The surface covered by the binder was a stretch of helices and connecting loops, bearing aromatic, aliphatic and charged side chains, on an ankyrin repeat domain-containing protein from Poribacteria bacterium. The binder was a helical minibinder of 67 residues. Nothing was measured: all structures were computed, and every statement about binding was inferred from them.

Target sequence: MLQPVLDKNRSSQGKQAVTEALFSVFNNANVTKVAEFLNAYPRLNEDKDQMGRTPIQALTEAPVWVWQENDRPRQEIYHLLVQSGADPTVVSAIVSGDVDGIRGFLDRDAPFIHMPLETHGGKHLPLSLAAMFNRPAVMEQLIMAGADVHADHEAALIEAAWSNSVKAAEMLFQHGAQINPSSRESHPLHHACYDISPKTAIFLLNNNADPNAHLGVSVG

Starting binder sequence: SEEEKLEYLKELHEMLKEAVENNDDEEYVKELGEEIMKTVKQLKQTFEVKMIMTQSRGLLMEYRRQQ

In silico complex, binder last:
Amino acid sequence: MLQPVLDKNRSSQGKQAVTEALFSVFNNANVTKVAEFLNAYPRLNEDKDQMGRTPIQALTEAPVWVWQENDRPRQEIYHLLVQSGADPTVVSAIVSGDVDGIRGFLDRDAPFIHMPLETHGGKHLPLSLAAMFNRPAVMEQLIMAGADVHADHEAALIEAAWSNSVKAAEMLFQHGAQINPSSRESHPLHHACYDISPKTAIFLLNNNADPNAHLGVSVG
Amino acid sequence: SEEEKLEYLKELHEMLKEAVENNDDEEYVKELGEEIMKTVKQLKQTFEVKMIMTQSRGLLMEYRRQQ
């Protein structure tokens, strides 16, 4: 299967087919297949898909619930791409948990921590995005650099609650995030129940979240 | 039918997108969000339905930022 695609790589049509085959294996988070592609075609990171995305963009622009199915393998694929010459963006480094990459971005352009980043699910501040993807090490770097734990009406805790990102929620609470804001729309328990996020719902209830704040159904 | 509910969900999403872009009334935006969630819960959880829900949620968060 892989070998016929690689044999066609001699033309521009063959390069497109190899790129499309790579993107299809991202959905399965097949680290071995990605390594085989990169070994056989080292310049693959320079190609773009039909949507204009490089391999690292296509990998990291997936929604959080796609990442959660294969989180660690997708992080390994990210690092394989970077090791092969891909240039991460702030978004790709955040969602992949690339602490060293984030430190590098902070050294060059720290003001990005205050700028909403375009993602698959809308615009998010960097801390909120890191919380959504449950990246506590990245979150710590952002907070140390001055990210506001309370920004956008507790958006970071809201995203952690919605995405069932319990380590992120715990870290935000430790830094003073508000568990019982007056607005239902900003209440993290409401969002934890919205997408049936039991780990964060339990965490919030164990820390005095108002059980009447949610609108959704909590199911095991 | 499932197809009719999916089309309704798509219409609600477009209405929400427009409401957020226009910074419409808060109660209207809340009603759209609640109706979207209700409709999502009545549909099979396909990739398309989950993506619409994710994008609608992002719009609701963007609306909150504008306030």

The starting design met the target mainly through helix 3. Binder F47, K50, M51 and T54 lay against target P63 and W65, while binder M37 (helix 2) and M53 rested on target Y194. Farther along, binder M61 packed against target A155 and I158, and binder R57, R64 and R65 made polar contacts, including salt bridges to target E159 and D152. Binder K30, in helix 2, paired with target E185. Each round tested substitutions in the current lead, meaning the best design so far, which at first was the starting design.

In round 1, E34W and R65H were examined together, and predicted binding was greatly diminished. No reliable pose was obtained. Binder E34, in helix 2, had made no steady contact, whereas R65, in helix 3, had formed a salt bridge with target D152 and a hydrogen bond to the backbone of target K123. A shorter, mostly neutral histidine would struggle to do both, but the bulky tryptophan may also have contributed. Neither substitution was kept.

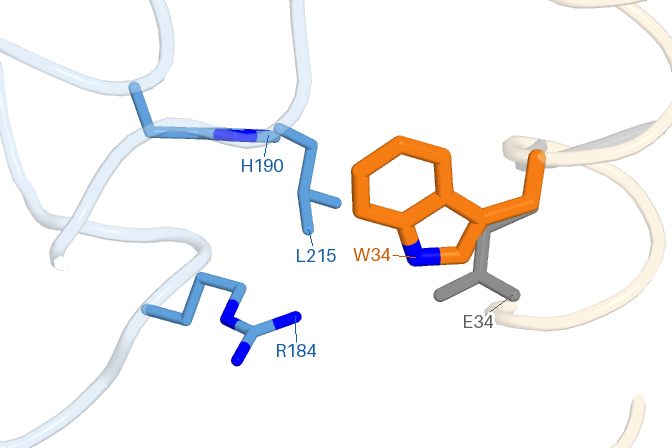
E34W, laid onto the earlier design's pose, near target R184, H190 and L215, with the old side chain gray, the new one orange and target residues blue. In every panel, a dashed line is a polar contact in that particular model; the text goes by what most predictions agree on, which may be fewer bonds.

When E34L was made alone in round 2, predicted affinity was roughly preserved. The leucine packed against target A192, but the pose shifted and binder R64 lost its hydrogen bond to target S186. The gain and the loss may have offset each other, and the current lead stood.

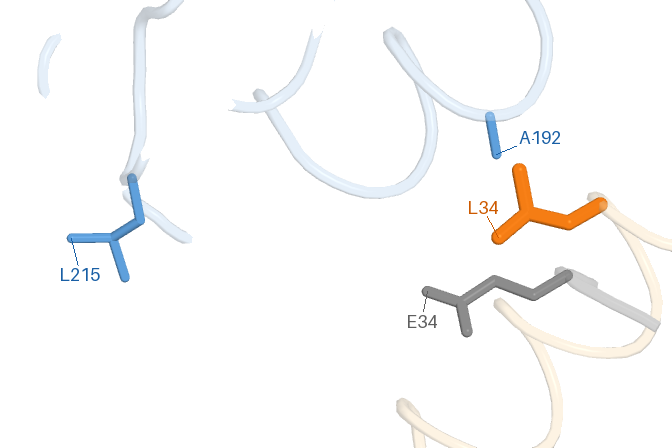
E34L with target A192 and L215.

Round 3 considered L60E, in helix 3, which worsened predicted binding and was dropped. Neither the leucine nor the glutamate touched the target steadily, so the contacts did not explain the result. An added negative charge near an acidic surface was one possible cause.

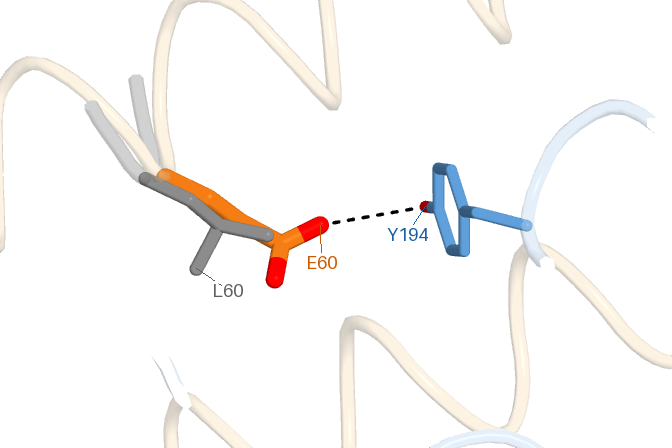
L60E with target Y194.

In round 4, K50P and M61F were examined, and modelled binding was sharply diminished. The pair gave no dependable pose and was discarded. Binder K50 had packed on target W65, and binder M61 on target A155 and I158. Proline lacks the backbone NH that a helix needs and could have distorted helix 3, while a rigid phenyl ring may have fitted poorly in place of a flexible methionine. The two effects could not be separated.

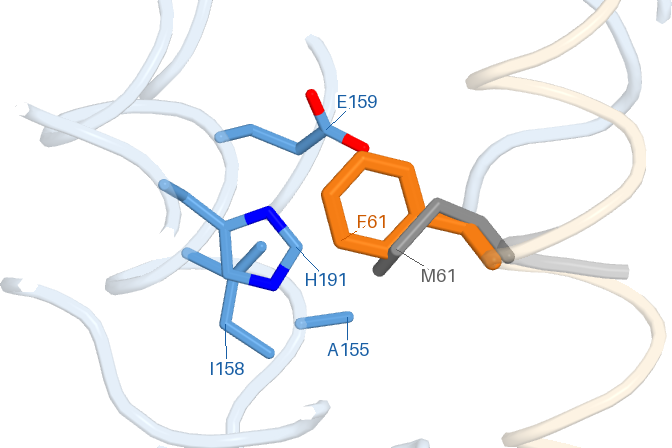
M61F, laid onto the earlier design's pose, with target A155, I158, E159 and H191.

When K41L and M61L were made in round 5, predicted affinity slipped. Binder position 41, in helix 2, had no steady contact before or after. Binder L61 gave up the methionine's packing and only grazed target H124 and E159. In a shifted pose, binder F47, M51 and T54 gained packing around target P63 and W65, but the hydrogen bonds from binder T54 to target W65 and from binder R57 to target H191 disappeared. Leucine's shorter reach was a plausible but unisolated cause, and both substitutions were set aside.

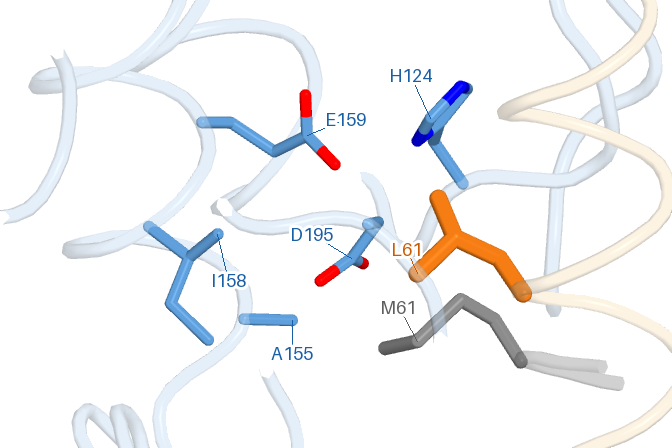
M61L with target H124, A155, I158, E159 and D195.

Round 6 considered M51F, in helix 3, which weakened predicted binding and was not retained. The methionine had packed on target P63, whereas the phenylalanine lay against target H120. Binder E34 also came close to the like-charged target E185. The ring was apparently a poor exchange for the P63 contact, and the repulsion may have added to the cost.

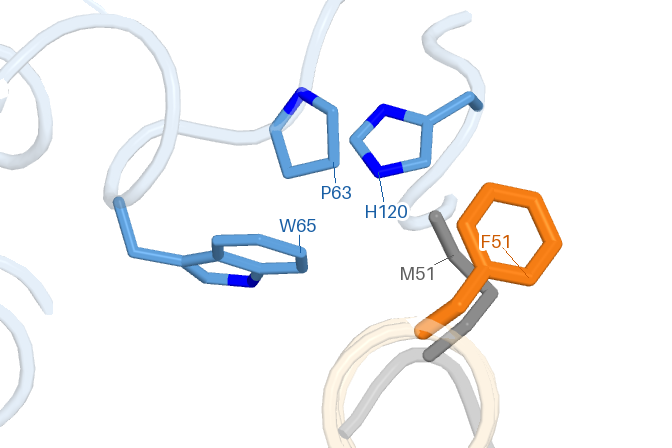
M51F with target P63, W65 and H120.

In round 7, M37E was examined, and predicted binding was enhanced. The glutamate packed on target Y194 as the methionine had, presumably through its methylene groups. The pose shifted, bringing binder M61 against target E159 and W162 and binder R64 against target H153, while binder R57 lost its salt bridge to target E159 and its hydrogen bond to target H191. These mixed changes offered no clear explanation, although they suggested that position 37 need not be hydrophobic. The variant became the current lead.

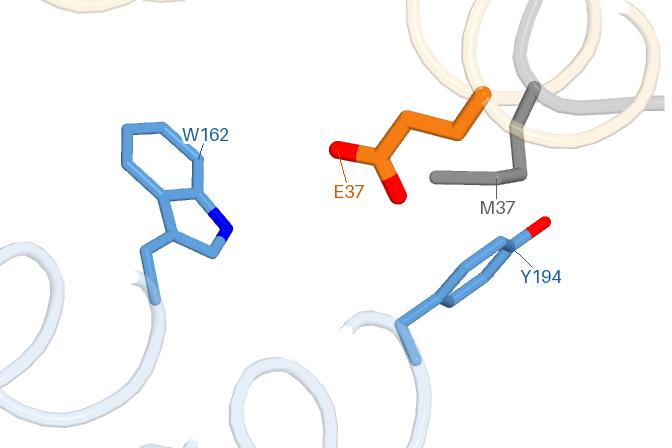
M37E with target W162 and Y194.

When K50R and R64E were made in round 8, predicted affinity fell steeply. The complex could not be modelled with confidence, and the pair was rejected. K50R was a conservative exchange beside target W65. R64E reversed the charge of a helix 3 residue that had packed on target H153 and hydrogen-bonded to target S186 and the backbone of target D152 and H153. Glutamate cannot donate such bonds, which made R64E the likelier cause, though it was not tested alone.

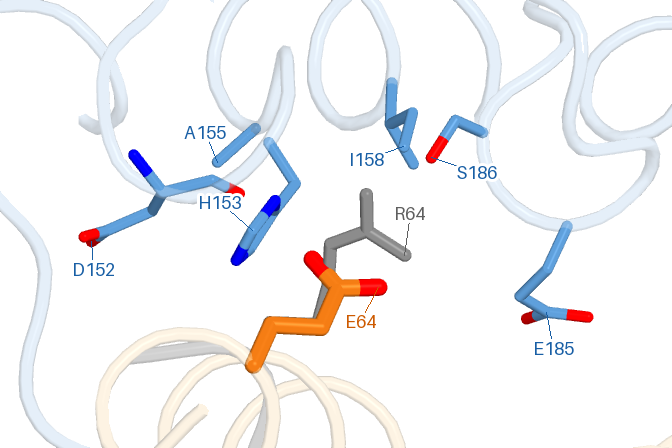
R64E, laid onto the earlier design's pose, with target D152, H153, E185 and S186.

Round 9 considered K30N, which worsened modelled binding and was not carried forward. The lysine had lain against target E185, which the shorter, neutral asparagine only brushed. Binder F47 gained packing on target P63, but binder R64 lost its contacts with target H153 and S186. A long, positive side chain at position 30 may have helped to seat this end of the interface.

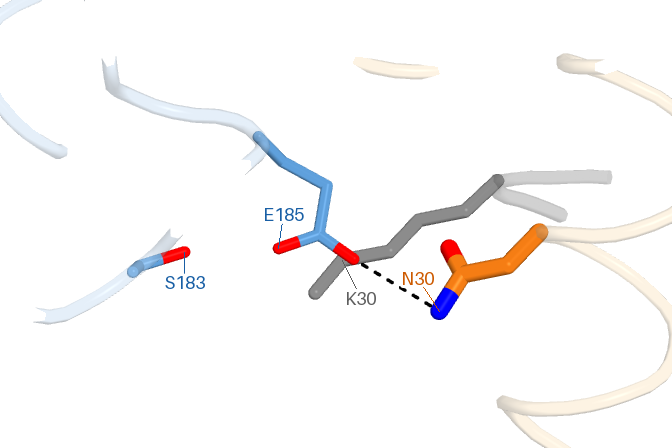
K30N with target S183 and E185.

In round 10, R57N and R65K were examined, and predicted binding was severely diminished. No credible pose emerged, so the current lead remained. Binder R57 had packed on target W162 and, in this lead, formed a salt bridge with target D195. Binder R65 had packed against target P116, K123 and D152 while keeping its polar contacts. Asparagine removed both reach and charge, and lysine kept the charge without arginine's broad hydrogen-bonding group. Either could have been responsible.

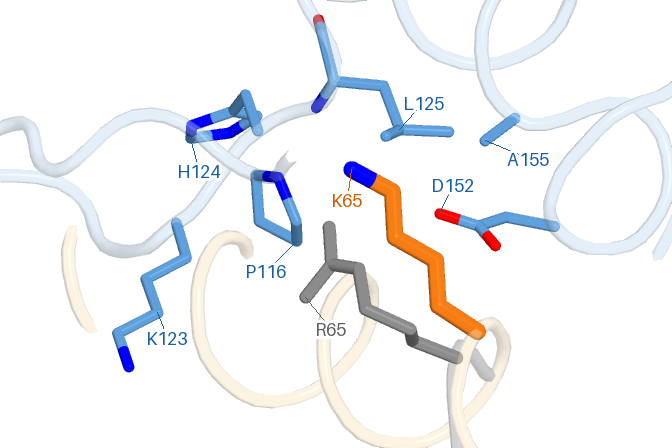
R65K, laid onto the earlier design's pose, with target P116, K123 and D152.

When R57W was made alone in round 11, predicted affinity dropped sharply. The pose again could not be trusted, and the substitution was dropped. Tryptophan could in principle pack on target W162, but it could not replace the salt bridge to target D195. Like the preceding round, this was consistent with a need for a long, positive side chain at binder position 57.

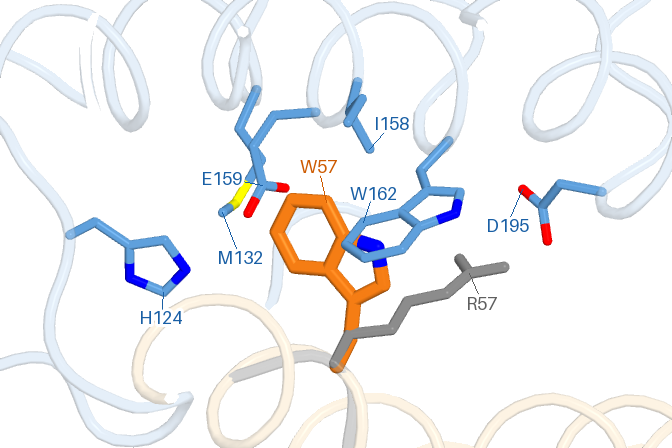
R57W with target E159, W162 and D195.

Round 12 considered T54W, in helix 3, which improved predicted binding. The threonine had offered a hydrogen bond to target W65, whereas the tryptophan packed among target P63, W65, H120, G121, M132 and W162. As the pose shifted, binder F47 reached target P63, binder Q55 hydrogen-bonded to the backbone of target H120, and binder R57 regained its salt bridge to target E159. Binder M61 and R64 lost some packing. The indole probably filled a largely nonpolar hollow that threonine had left open, and it joined E37 in the current lead.

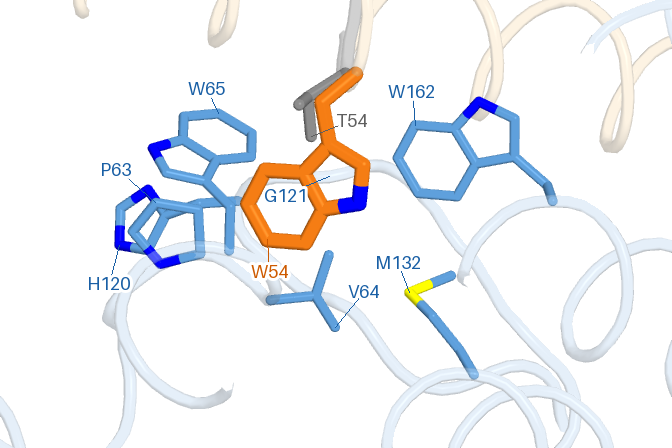
T54W with target P63, W65, H120, G121, M132 and W162.

In round 13, L60T was examined, and predicted binding was essentially unaffected. The leucine had only skimmed target L189, A192 and C193, and the threonine made no steady contact. Elsewhere, gains that included a salt bridge from binder K30 to target E185 came with the loss of a hydrogen bond from binder R64 to the target H153 backbone. Position 60 appeared peripheral, tolerating a neutral replacement better than it had the acidic one. L60 was retained.

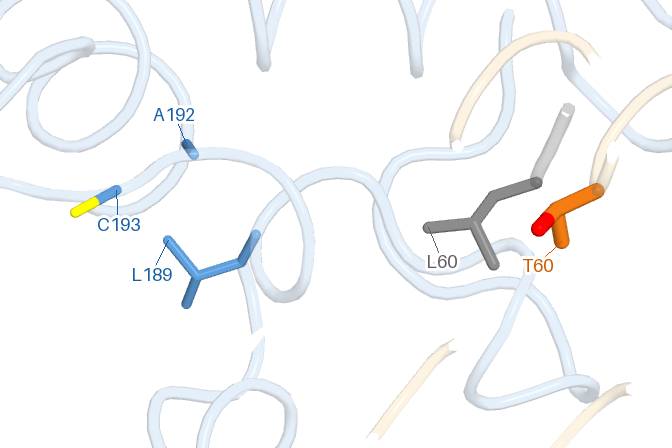
L60T with target L189, A192 and C193.

When E34S and M61R were made in round 14, predicted affinity climbed. Binder M61 had packed on target A155, I158 and C193. The arginine stayed against A155 and added salt bridges to target D152 and E159, along with packing on D152 and a hydrogen bond to its backbone. Binder S34 lightly touched target V217 and V219. The pose shifted, with binder K30 reaching target V219, binder F47 reaching target V66, and binder R64 trading a backbone hydrogen bond for packing on target H153. Arginine plausibly suited the acidic neighbours, but removing E34 may also have helped, so the credit stayed with the pair. Both entered the current lead.

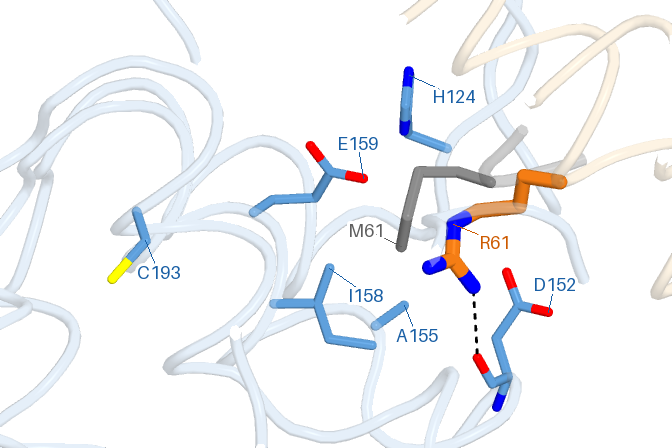
M61R with target D152, A155, I158, E159 and C193.

Round 15 considered M51T, which greatly worsened predicted binding and was discarded. The methionine had been packing on target P63 and W65, while the threonine scarcely reached W65. Distant contacts also vanished, between binder K30, R64 and R65 and target V219, S183 and D152, respectively. Together with M51F, this suggested that the site needed methionine's combination of length and flexibility.

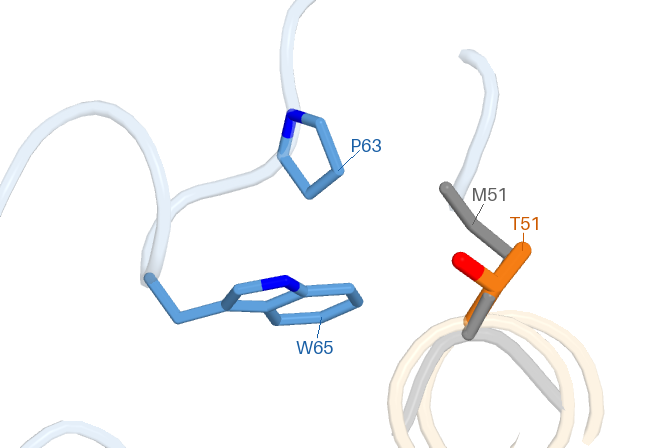
M51T with target P63 and W65.

In round 16, F47Y was examined, and modelled binding was about unchanged. In helix 3, the tyrosine packed on target P63, W65 and V66 just as the phenylalanine had, although binder K30 lost its packing on target V219. The shared ring seemed to do the work, and F47 was kept.

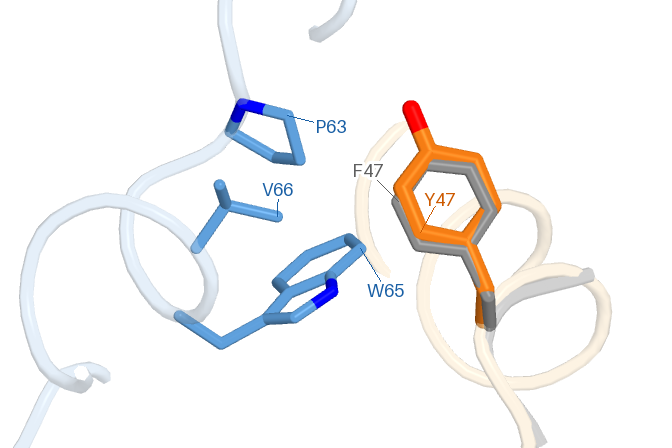
F47Y with target P63, W65 and V66.

The best design overall came from round 14 and carried E34S, M37E, T54W and M61R. It had a confidently modelled interface and was predicted to bind far better than the starting design.

Final binder sequence: SEEEKLEYLKELHEMLKEAVENNDDEEYVKELGSEIEKTVKQLKQTFEVKMIMWQSRGLLREYRRQQ

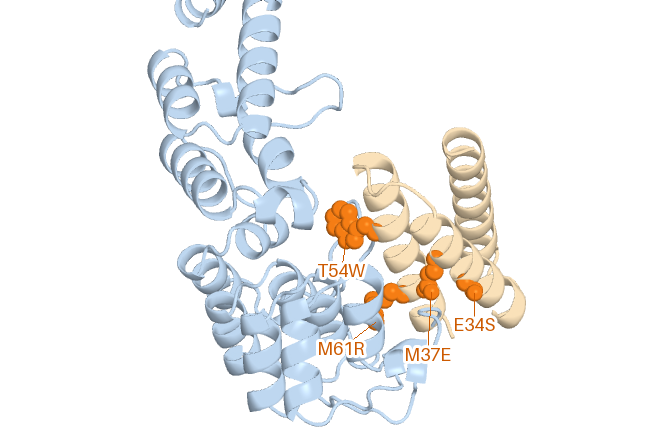
The whole final complex, with the target pale blue, the binder pale orange and side chains that differ from the start as orange spheres.

Overall, the predictions favored a helix 3 with nonpolar packing at one end and positive charge at the other. Around target P63 and W65, they favored an aromatic ring at binder position 47, methionine at 51 and tryptophan at 54, the last extending to target M132 and W162. Toward target D152, H153, E159 and S186, they favored arginines at binder positions 57, 61, 64 and 65, although only position 57 was varied alone. In helix 2, they favored lysine at 30, beside target E185, and glutamate at 37, which in the final model packed on target Y194 and hydrogen-bonded to target S218. Serine at 34 was favored in company with R61.

The predictions disfavored shortening or stiffening binder M51, replacing K30 with asparagine or R57 with tryptophan, and placing an acid at position 60. On the weaker evidence of paired substitutions, they also argued against proline within helix 3, charge reversal at position 64 and replacement of R65.